Reading side-chain swaps in a nanobody against a CdiI immunity protein

The target is a CdiI immunity protein domain-containing protein from Pseudomonadota.

Target sequence, possibly a single domain: MLLTTNIDIMLEGTLNQDFDYITGAETIDDAIDIYTKELTTQDRQALKKEVLAFLSNDDDIIKFEFKSRYVNYFSPEDGKGLLLRVLEGIEKAEQDK

Starting nanobody, numbered sequentially along the chain: EVQLVESGGGLVQPGGSLRLSCAASGRTFSIKIMAWYRQAPGKGRELVAGIYKYGPISYADSVKGRFTISRDNAKNTLYLQMNSLRPEDTAVYYCVASTTILAGYNPYDESAYDYWGQGTLVTVSS

Modelled complex:
């Protein structure tokens, strides 16, 4: 069973279809950077752990698990790319310290 | 600029093994993803395996369980261990890299990779 508490909060609360209203960003890539920069260090590390664990699965499992949780927000095919981009946002936020 | 040089290709019998290597040079700190692509005679290029700098890996279904991708960041070298080789694995194998990841990133789309090696030929034949 994957732990996805912080992924759920991120995707359902901020990086959903209304991300431009919520973050003010024009692209999902910029919204990711805004979101990850505004997290506390503790929340950013918790999110990083969850994303790495999610991405440790085979691609078919990632697609299946992403669909089962977020199909109302995202295409299942988008999950791996989206989560990889979130890791980039976390790294950028960590380097700003 | 990133430069990629493959080695390790050759002729091998079905059921045999080969290990491919790819030496990366230039601005290697900027590399986000490295991967192996292959092109069989008369066919398009396809992903074999890819590895993201923090560890996440993709494999094509046709090689899962037989091939292993790995990366030595200290040596800037990408490897592909190919076991249980089949005639269908005959192809030119390319080392590829990207310095960019966007949310729309798709490892199975060859346009996601900006840097390509010259390729190394693997022939699996009895």

All structures and binding outcomes here are computed predictions, and none comes from an experiment.

Is Leu102Thr harmful or helpful, given that this leucine in the binder's CDR3 loop rests against target Asp29? Helpful, the prediction suggests. The threonine only grazes target Asp29, Gly81 and Arg85. A small polar side chain may suit these charged surroundings better than a greasy one. This variant becomes the parent sequence, the best design so far, on which the next step builds.

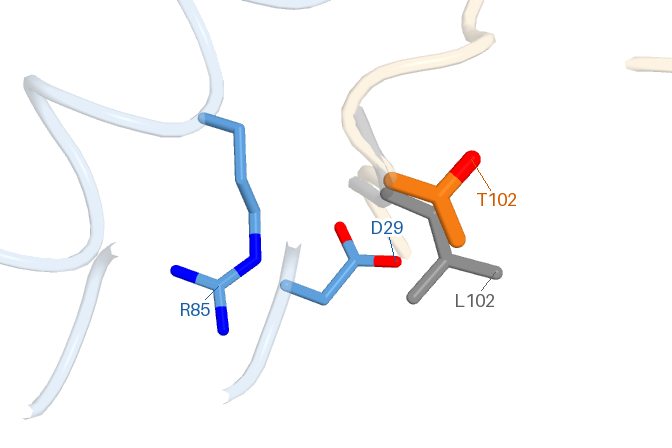
Leu102Thr near target Asp29 and Arg85, with the old side chain gray, the new one orange and target residues blue. The close-ups each come from a single predicted structure, whose polar contacts are dashed; the discussion ignores those that don't recur across predictions.

Binder Pro56 in CDR2 touches target Leu52, Leu55 and Leu84, while Ala103 in CDR3 hydrogen-bonds through its backbone to target Asp29 and Leu82. Is a variant with Pro56Val and Ala103Ile worth synthesizing for tighter binding? No, it is predicted to bind worse. Val56 loses target Leu52, and Ile103 reaches target Ile28 but gives up both backbone bonds. Its bulk may hold the loop away, though either swap could be responsible.

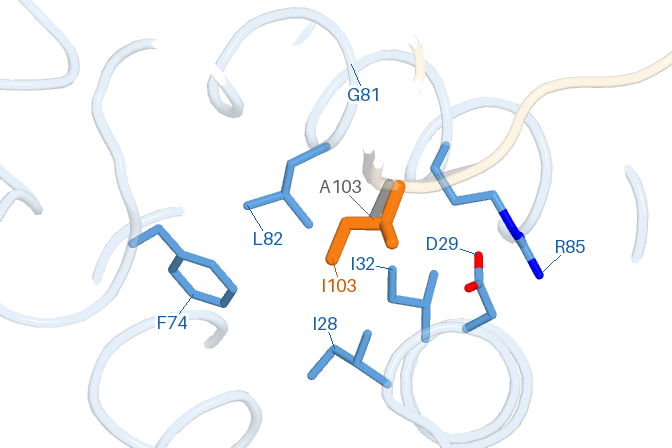
Ala103Ile among target residues including Ile28, Asp29 and Leu82.

Would Tyr52Trp make the binder better, when this CDR2 tyrosine lies against target Leu84 and Leu87 and hydrogen-bonds to Glu88? Probably not; predicted binding looks unchanged. Tryptophan keeps both leucine contacts without the hydrogen bond, suggesting that the aromatic ring matters more than the hydroxyl. The parent sequence keeps tyrosine.

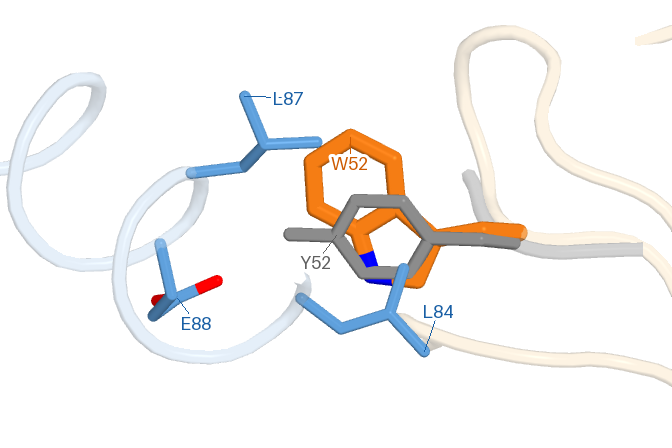
Tyr52Trp beside target Leu84, Leu87 and Glu88.

Binder Phe29 in CDR1 has no lasting contact with the target, and Thr102 grazes target Asp29, Gly81 and Arg85. Is Phe29Ser with Thr102Leu harmful or helpful? Harmful, by the prediction. Leucine again leans on target Asp29, while binder Lys64 loses target Asp58 and binder Tyr105 loses target Gly81. Thr102Leu undoes the first step, which makes it the likelier cause.

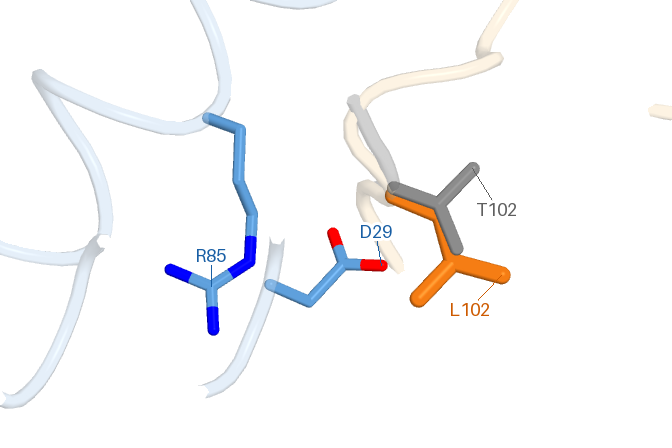
Thr102Leu near target Asp29 and Arg85.

Is Tyr52Glu worth making, if it replaces the ring that meets target Leu84, Leu87 and Glu88? No, it is expected to bind far worse. No reliable bound arrangement emerges, so there are no new contacts to read. A carboxylate would probably cover the leucines poorly and repel target Glu88.

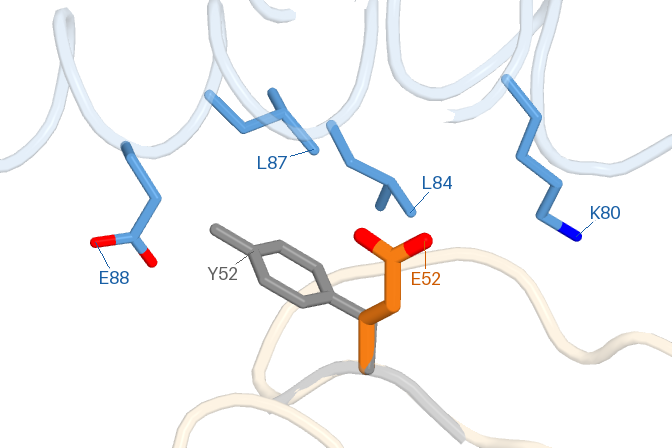
Tyr52Glu laid onto the parent's pose, with target Lys80, Leu84, Leu87 and Glu88.

Would Thr102Tyr improve on a threonine that only skims target Asp29, Gly81 and Arg85? Probably not; the prediction is worse. Tyrosine touches the same residues just as lightly, and neighboring binder Ala103 gains target Ile28 but loses its packing and backbone bond with target Leu82. The large ring seems to disturb the loop while adding little.

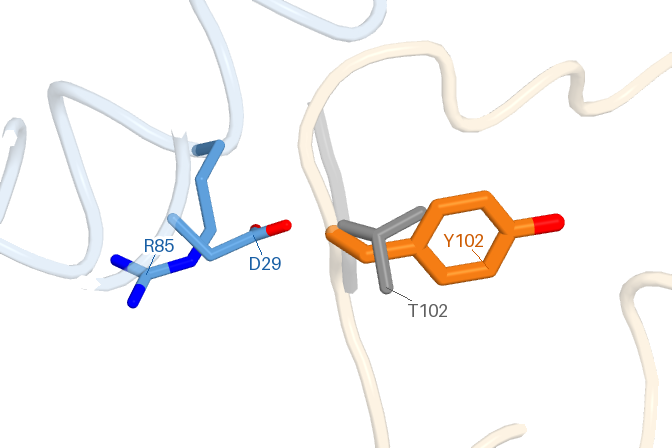
Thr102Tyr near target Asp29 and Arg85.

Is Ile101Tyr harmful or helpful, where the CDR3 isoleucine nestles against target Leu84 and Arg85? Very harmful, according to the prediction. The binder can no longer be placed on the target with confidence. A long, rigid ring may not fit where the compact isoleucine meets the helix.

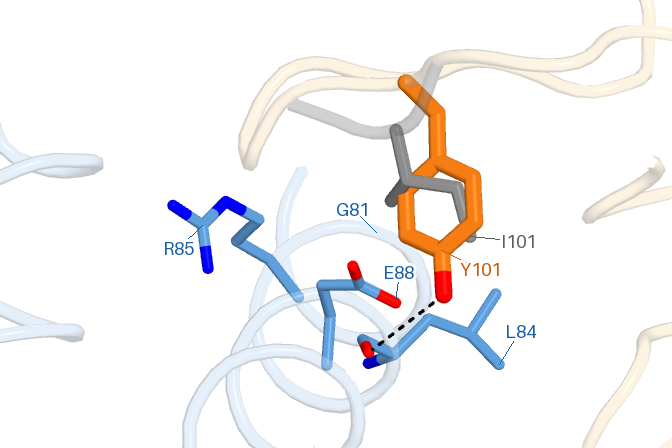
Ile101Tyr with target Gly81, Leu84, Arg85 and Glu88.

Is the Ser98Ala variant worth synthesizing, when this CDR3 serine makes no stable target contact? Yes, likely worth it, as predicted binding improves. Alanine makes no such contact either, but binder Lys53 gains a salt bridge to target Glu88, while binder Lys64 stops pressing on target Asp58. The effect may be indirect, perhaps through loop shape. Ala98 joins Thr102 in the parent sequence.

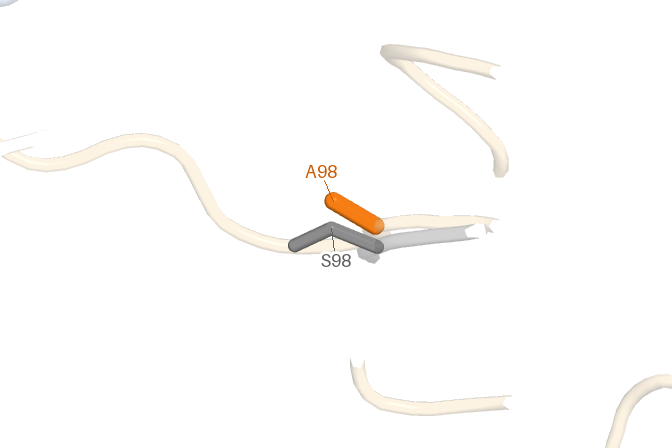
Ser98Ala, with no target residue near enough to draw.

Binder Tyr52 meets target Leu84, Leu87 and Glu88, and binder Ile101 now meets target Leu84, Arg85 and Glu88, with a backbone bond to Arg85. Would Tyr52Ile with Ile101Val make the binder better? Probably not; it is predicted to be far worse. The binder shifts, neither new residue holds a contact, and binder Ile57 loses its backbone bond to target Lys80. Shrinking both side chains plausibly removes too much packing, though their effects cannot be separated.

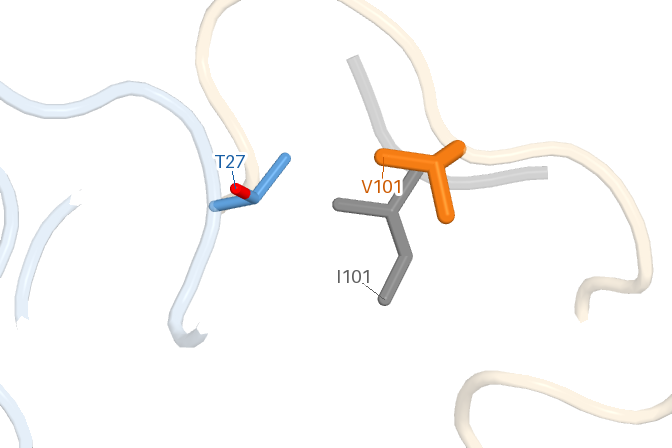
Ile101Val near target Thr27, with the old binder laid onto the new pose.

Binder Ile57 in CDR2 bonds through its backbone to target Lys80, as Ala103 does to target Asp29 and Leu82. Does Ile57Val with Ala103Pro hurt or help? It is predicted to hurt badly, and no trustworthy complex emerges. Proline lacks the backbone hydrogen needed to donate a bond, so it is the natural suspect, but the valine may also contribute.

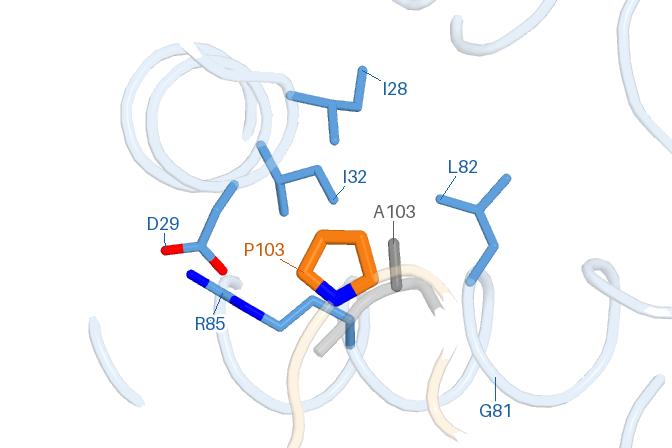
Ala103Pro among target residues including Asp29, Leu82 and Arg85.

Binder Ile101 lies along target Leu84, Arg85 and Glu88, and in the current parent sequence Thr102 rests on target Asp29. Is Ile101His with Thr102Leu worth making? No, the computed binding is far worse. The binder docks differently, with His101 against target Asp20 and Glu26 and Leu102 just brushing Asp20. Losing the hydrophobic isoleucine may unseat CDR3, although leucine at 102 is already disfavored.

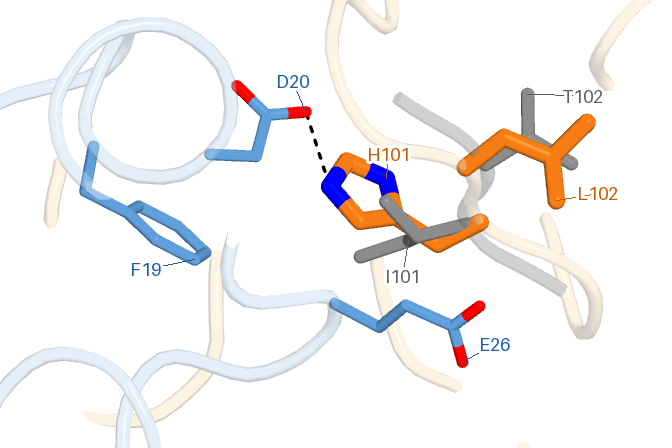
Ile101His and Thr102Leu near target Phe19, Asp20 and Glu26, with the old binder laid onto the new pose.

Would Phe29Ser in CDR1 with Ala112Asp in CDR3 make the binder better, although neither old residue keeps in touch with the target? Probably, yes; the prediction improves. Neither new residue holds a contact either, but binder Pro107 now settles against target Lys80. The contacts do not reveal which swap helps or why. Both enter the parent sequence.

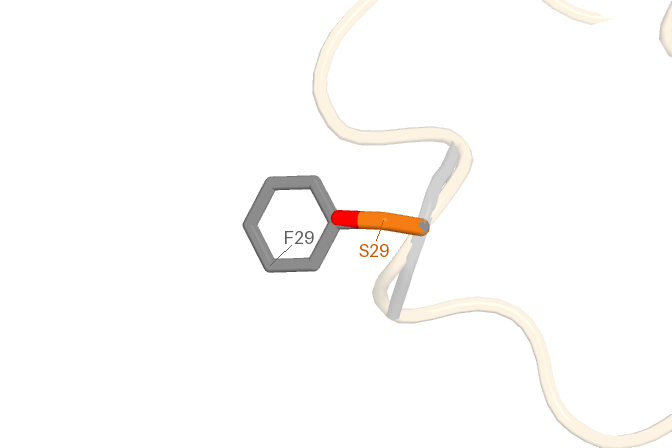
Phe29Ser, with no target residue near enough to draw.

Is Ser58Arg harmful or helpful, given that this CDR2 serine hydrogen-bonds to target Asp59 and Lys80? Strongly harmful, the prediction says, with no dependable placement of the binder. Arginine might seem a good partner for the aspartate, but it probably needs too much room and brings positive charge close to the lysine.

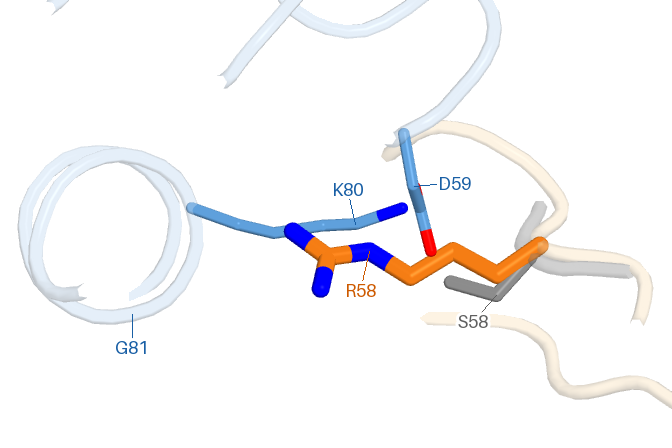
Ser58Arg laid onto the parent's pose, with target Asp59, Lys80 and Gly81.

Is Lys32Arg worth synthesizing, where the CDR1 lysine lies against target Glu88 and forms a salt bridge with it? Probably not; modelled binding looks unchanged. Arginine bridges to both target Glu88 and Glu91, but binder Lys53 loses its bridges to the same pair. One positive residue apparently just takes over from another. The parent sequence keeps Lys32.

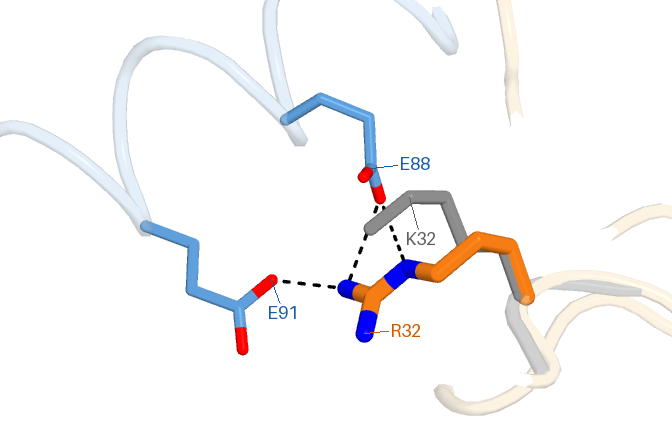
Lys32Arg beside target Glu88 and Glu91.

Binder Ala103 tucks against target Leu82 and Arg85, with backbone bonds to Asp29 and Leu82. Would Ala103Thr be an improvement? Probably not; it is predicted to bind worse. Threonine keeps those contacts and adds target Ile28, and binder Thr102 closes on target Asp29, but binder Pro107 leaves target Lys80. Even modest extra bulk here may change how the loop sits.

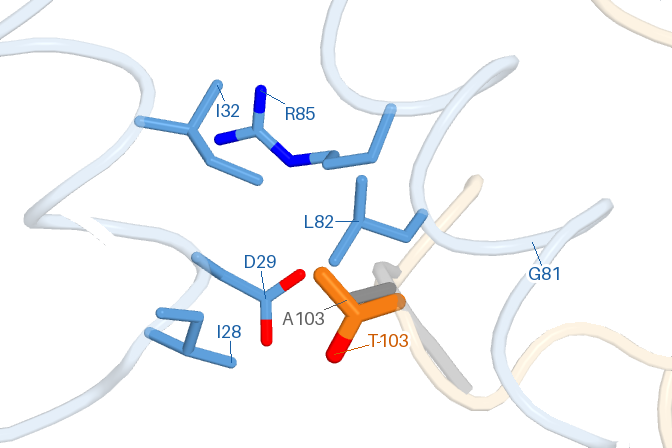
Ala103Thr among target residues including Ile28, Asp29, Leu82 and Arg85.

Is Tyr52Val harmful or helpful, with the tyrosine covering target Leu84, Leu87 and Glu88 and hydrogen-bonding to the glutamate? Very harmful, as modelled. Valine reaches only Leu84. Binder Tyr54 picks up target Leu87 and Glu88, but binder Lys53 and Ile101 both lose Glu88. Being hydrophobic is apparently not enough at 52 without the breadth of a ring.

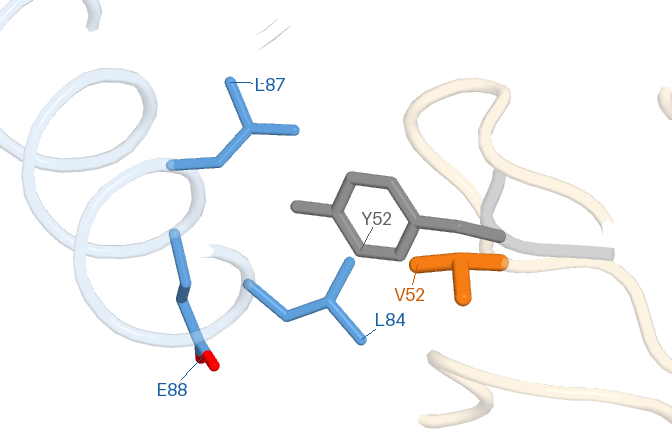
Tyr52Val beside target Leu84, Leu87 and Glu88.

Binder Ile33 in CDR1 just brushes target Leu84, while Tyr52 spans target Leu84, Leu87 and Glu88. Is Ile33Tyr with Tyr52His worth making for tighter binding? Probably not; the prediction is about the same. Tyr33 still only brushes Leu84, His52 retains only that leucine, and binder Tyr54 takes up target Leu87. These contacts resemble valine's, so they do not explain the milder outcome. Histidine's flat ring may suffice, or Tyr33 may compensate. Neither swap is kept.

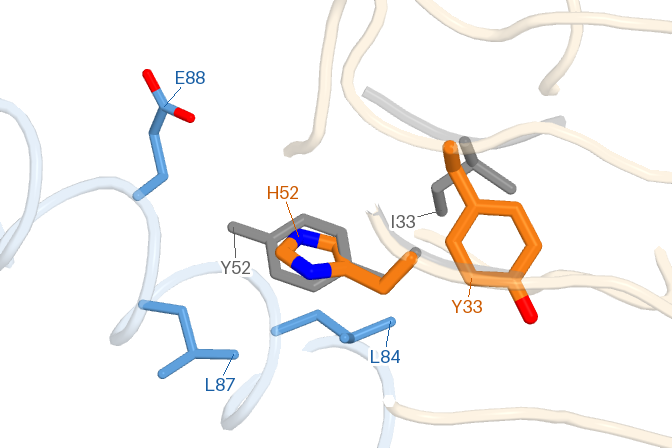
Tyr52His and Ile33Tyr with target Leu84, Leu87 and Glu88.

Would Ser58Asp make the binder better, replacing the serine that bonds to target Asp59 and Lys80? Probably not; predicted binding is far worse. Aspartate forms a salt bridge with Lys80 but sits close to the like charge of Asp59. Binder Pro56 also loses target Leu84, and binder Lys53 loses target Glu88. Taken with the arginine result, this suggests that a site flanked by opposite charges suits a small neutral residue.

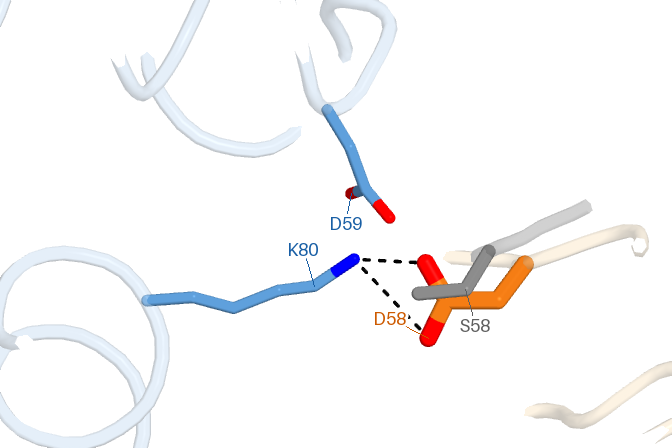
Ser58Asp beside target Asp59 and Lys80.

Is Thr102Ile harmful or helpful, when the threonine lightly touches target Asp29, Gly81 and Arg85? Severely harmful, by the prediction. Isoleucine presses on target Asp29, and binder Pro107 loses target Lys80. Both side chains branch at the same carbon, so threonine's advantage probably lies in its small size and polarity, which also fits the leucine and tyrosine results.

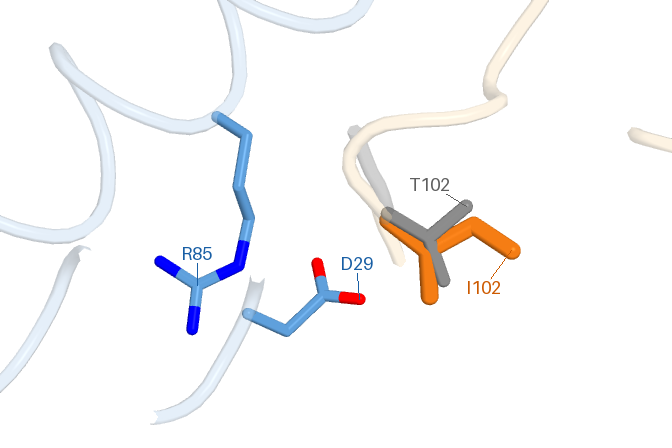
Thr102Ile near target Asp29 and Arg85.

The best design overall carries Phe29Ser, Ser98Ala, Leu102Thr and Ala112Asp. It is predicted to bind far better than the starting nanobody, and its interface is modelled with confidence.

Final sequence: EVQLVESGGGLVQPGGSLRLSCAASGRTSSIKIMAWYRQAPGKGRELVAGIYKYGPISYADSVKGRFTISRDNAKNTLYLQMNSLRPEDTAVYYCVAATTITAGYNPYDESDYDYWGQGTLVTVSS

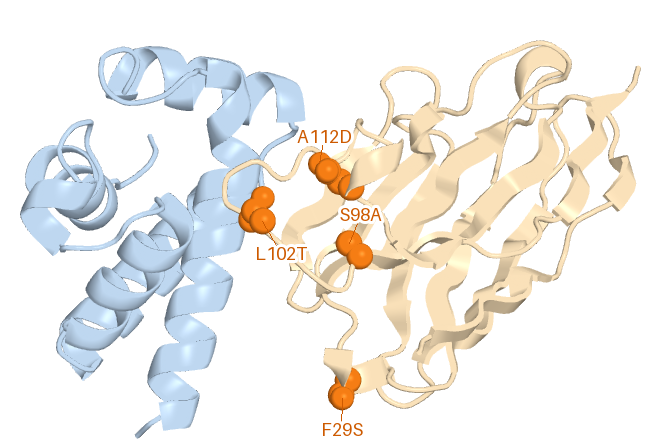
The final complex, with the target pale blue, the binder pale orange and side chains that differ from the start as orange spheres.

The predictions favor a binder that covers the target helix around Leu84, using an aromatic ring at binder position 52 and isoleucine at 101, supported by Pro56 and Tyr105. Around this patch, binder Lys32, Lys53 and Tyr54 answer the negative charges of target Glu88 and Glu91, and a neutral serine at 58 links target Asp59 and Lys80. In CDR3, they favor small, polar threonine at 102 and alanine at 103, whose backbone bonds to target Asp29 and Leu82. Residues outside the contact surface count too: Ala98 is favored, as is the pairing of Ser29 with Asp112.

The predictions argue against glutamate or a branched aliphatic residue at binder position 52, either charge at 58, a ring at 101, and added bulk at 102 or 103. At those last two positions, larger side chains can gain a contact and still lower predicted binding, so this target appears to prefer a compact loop whose backbone can lie close against it.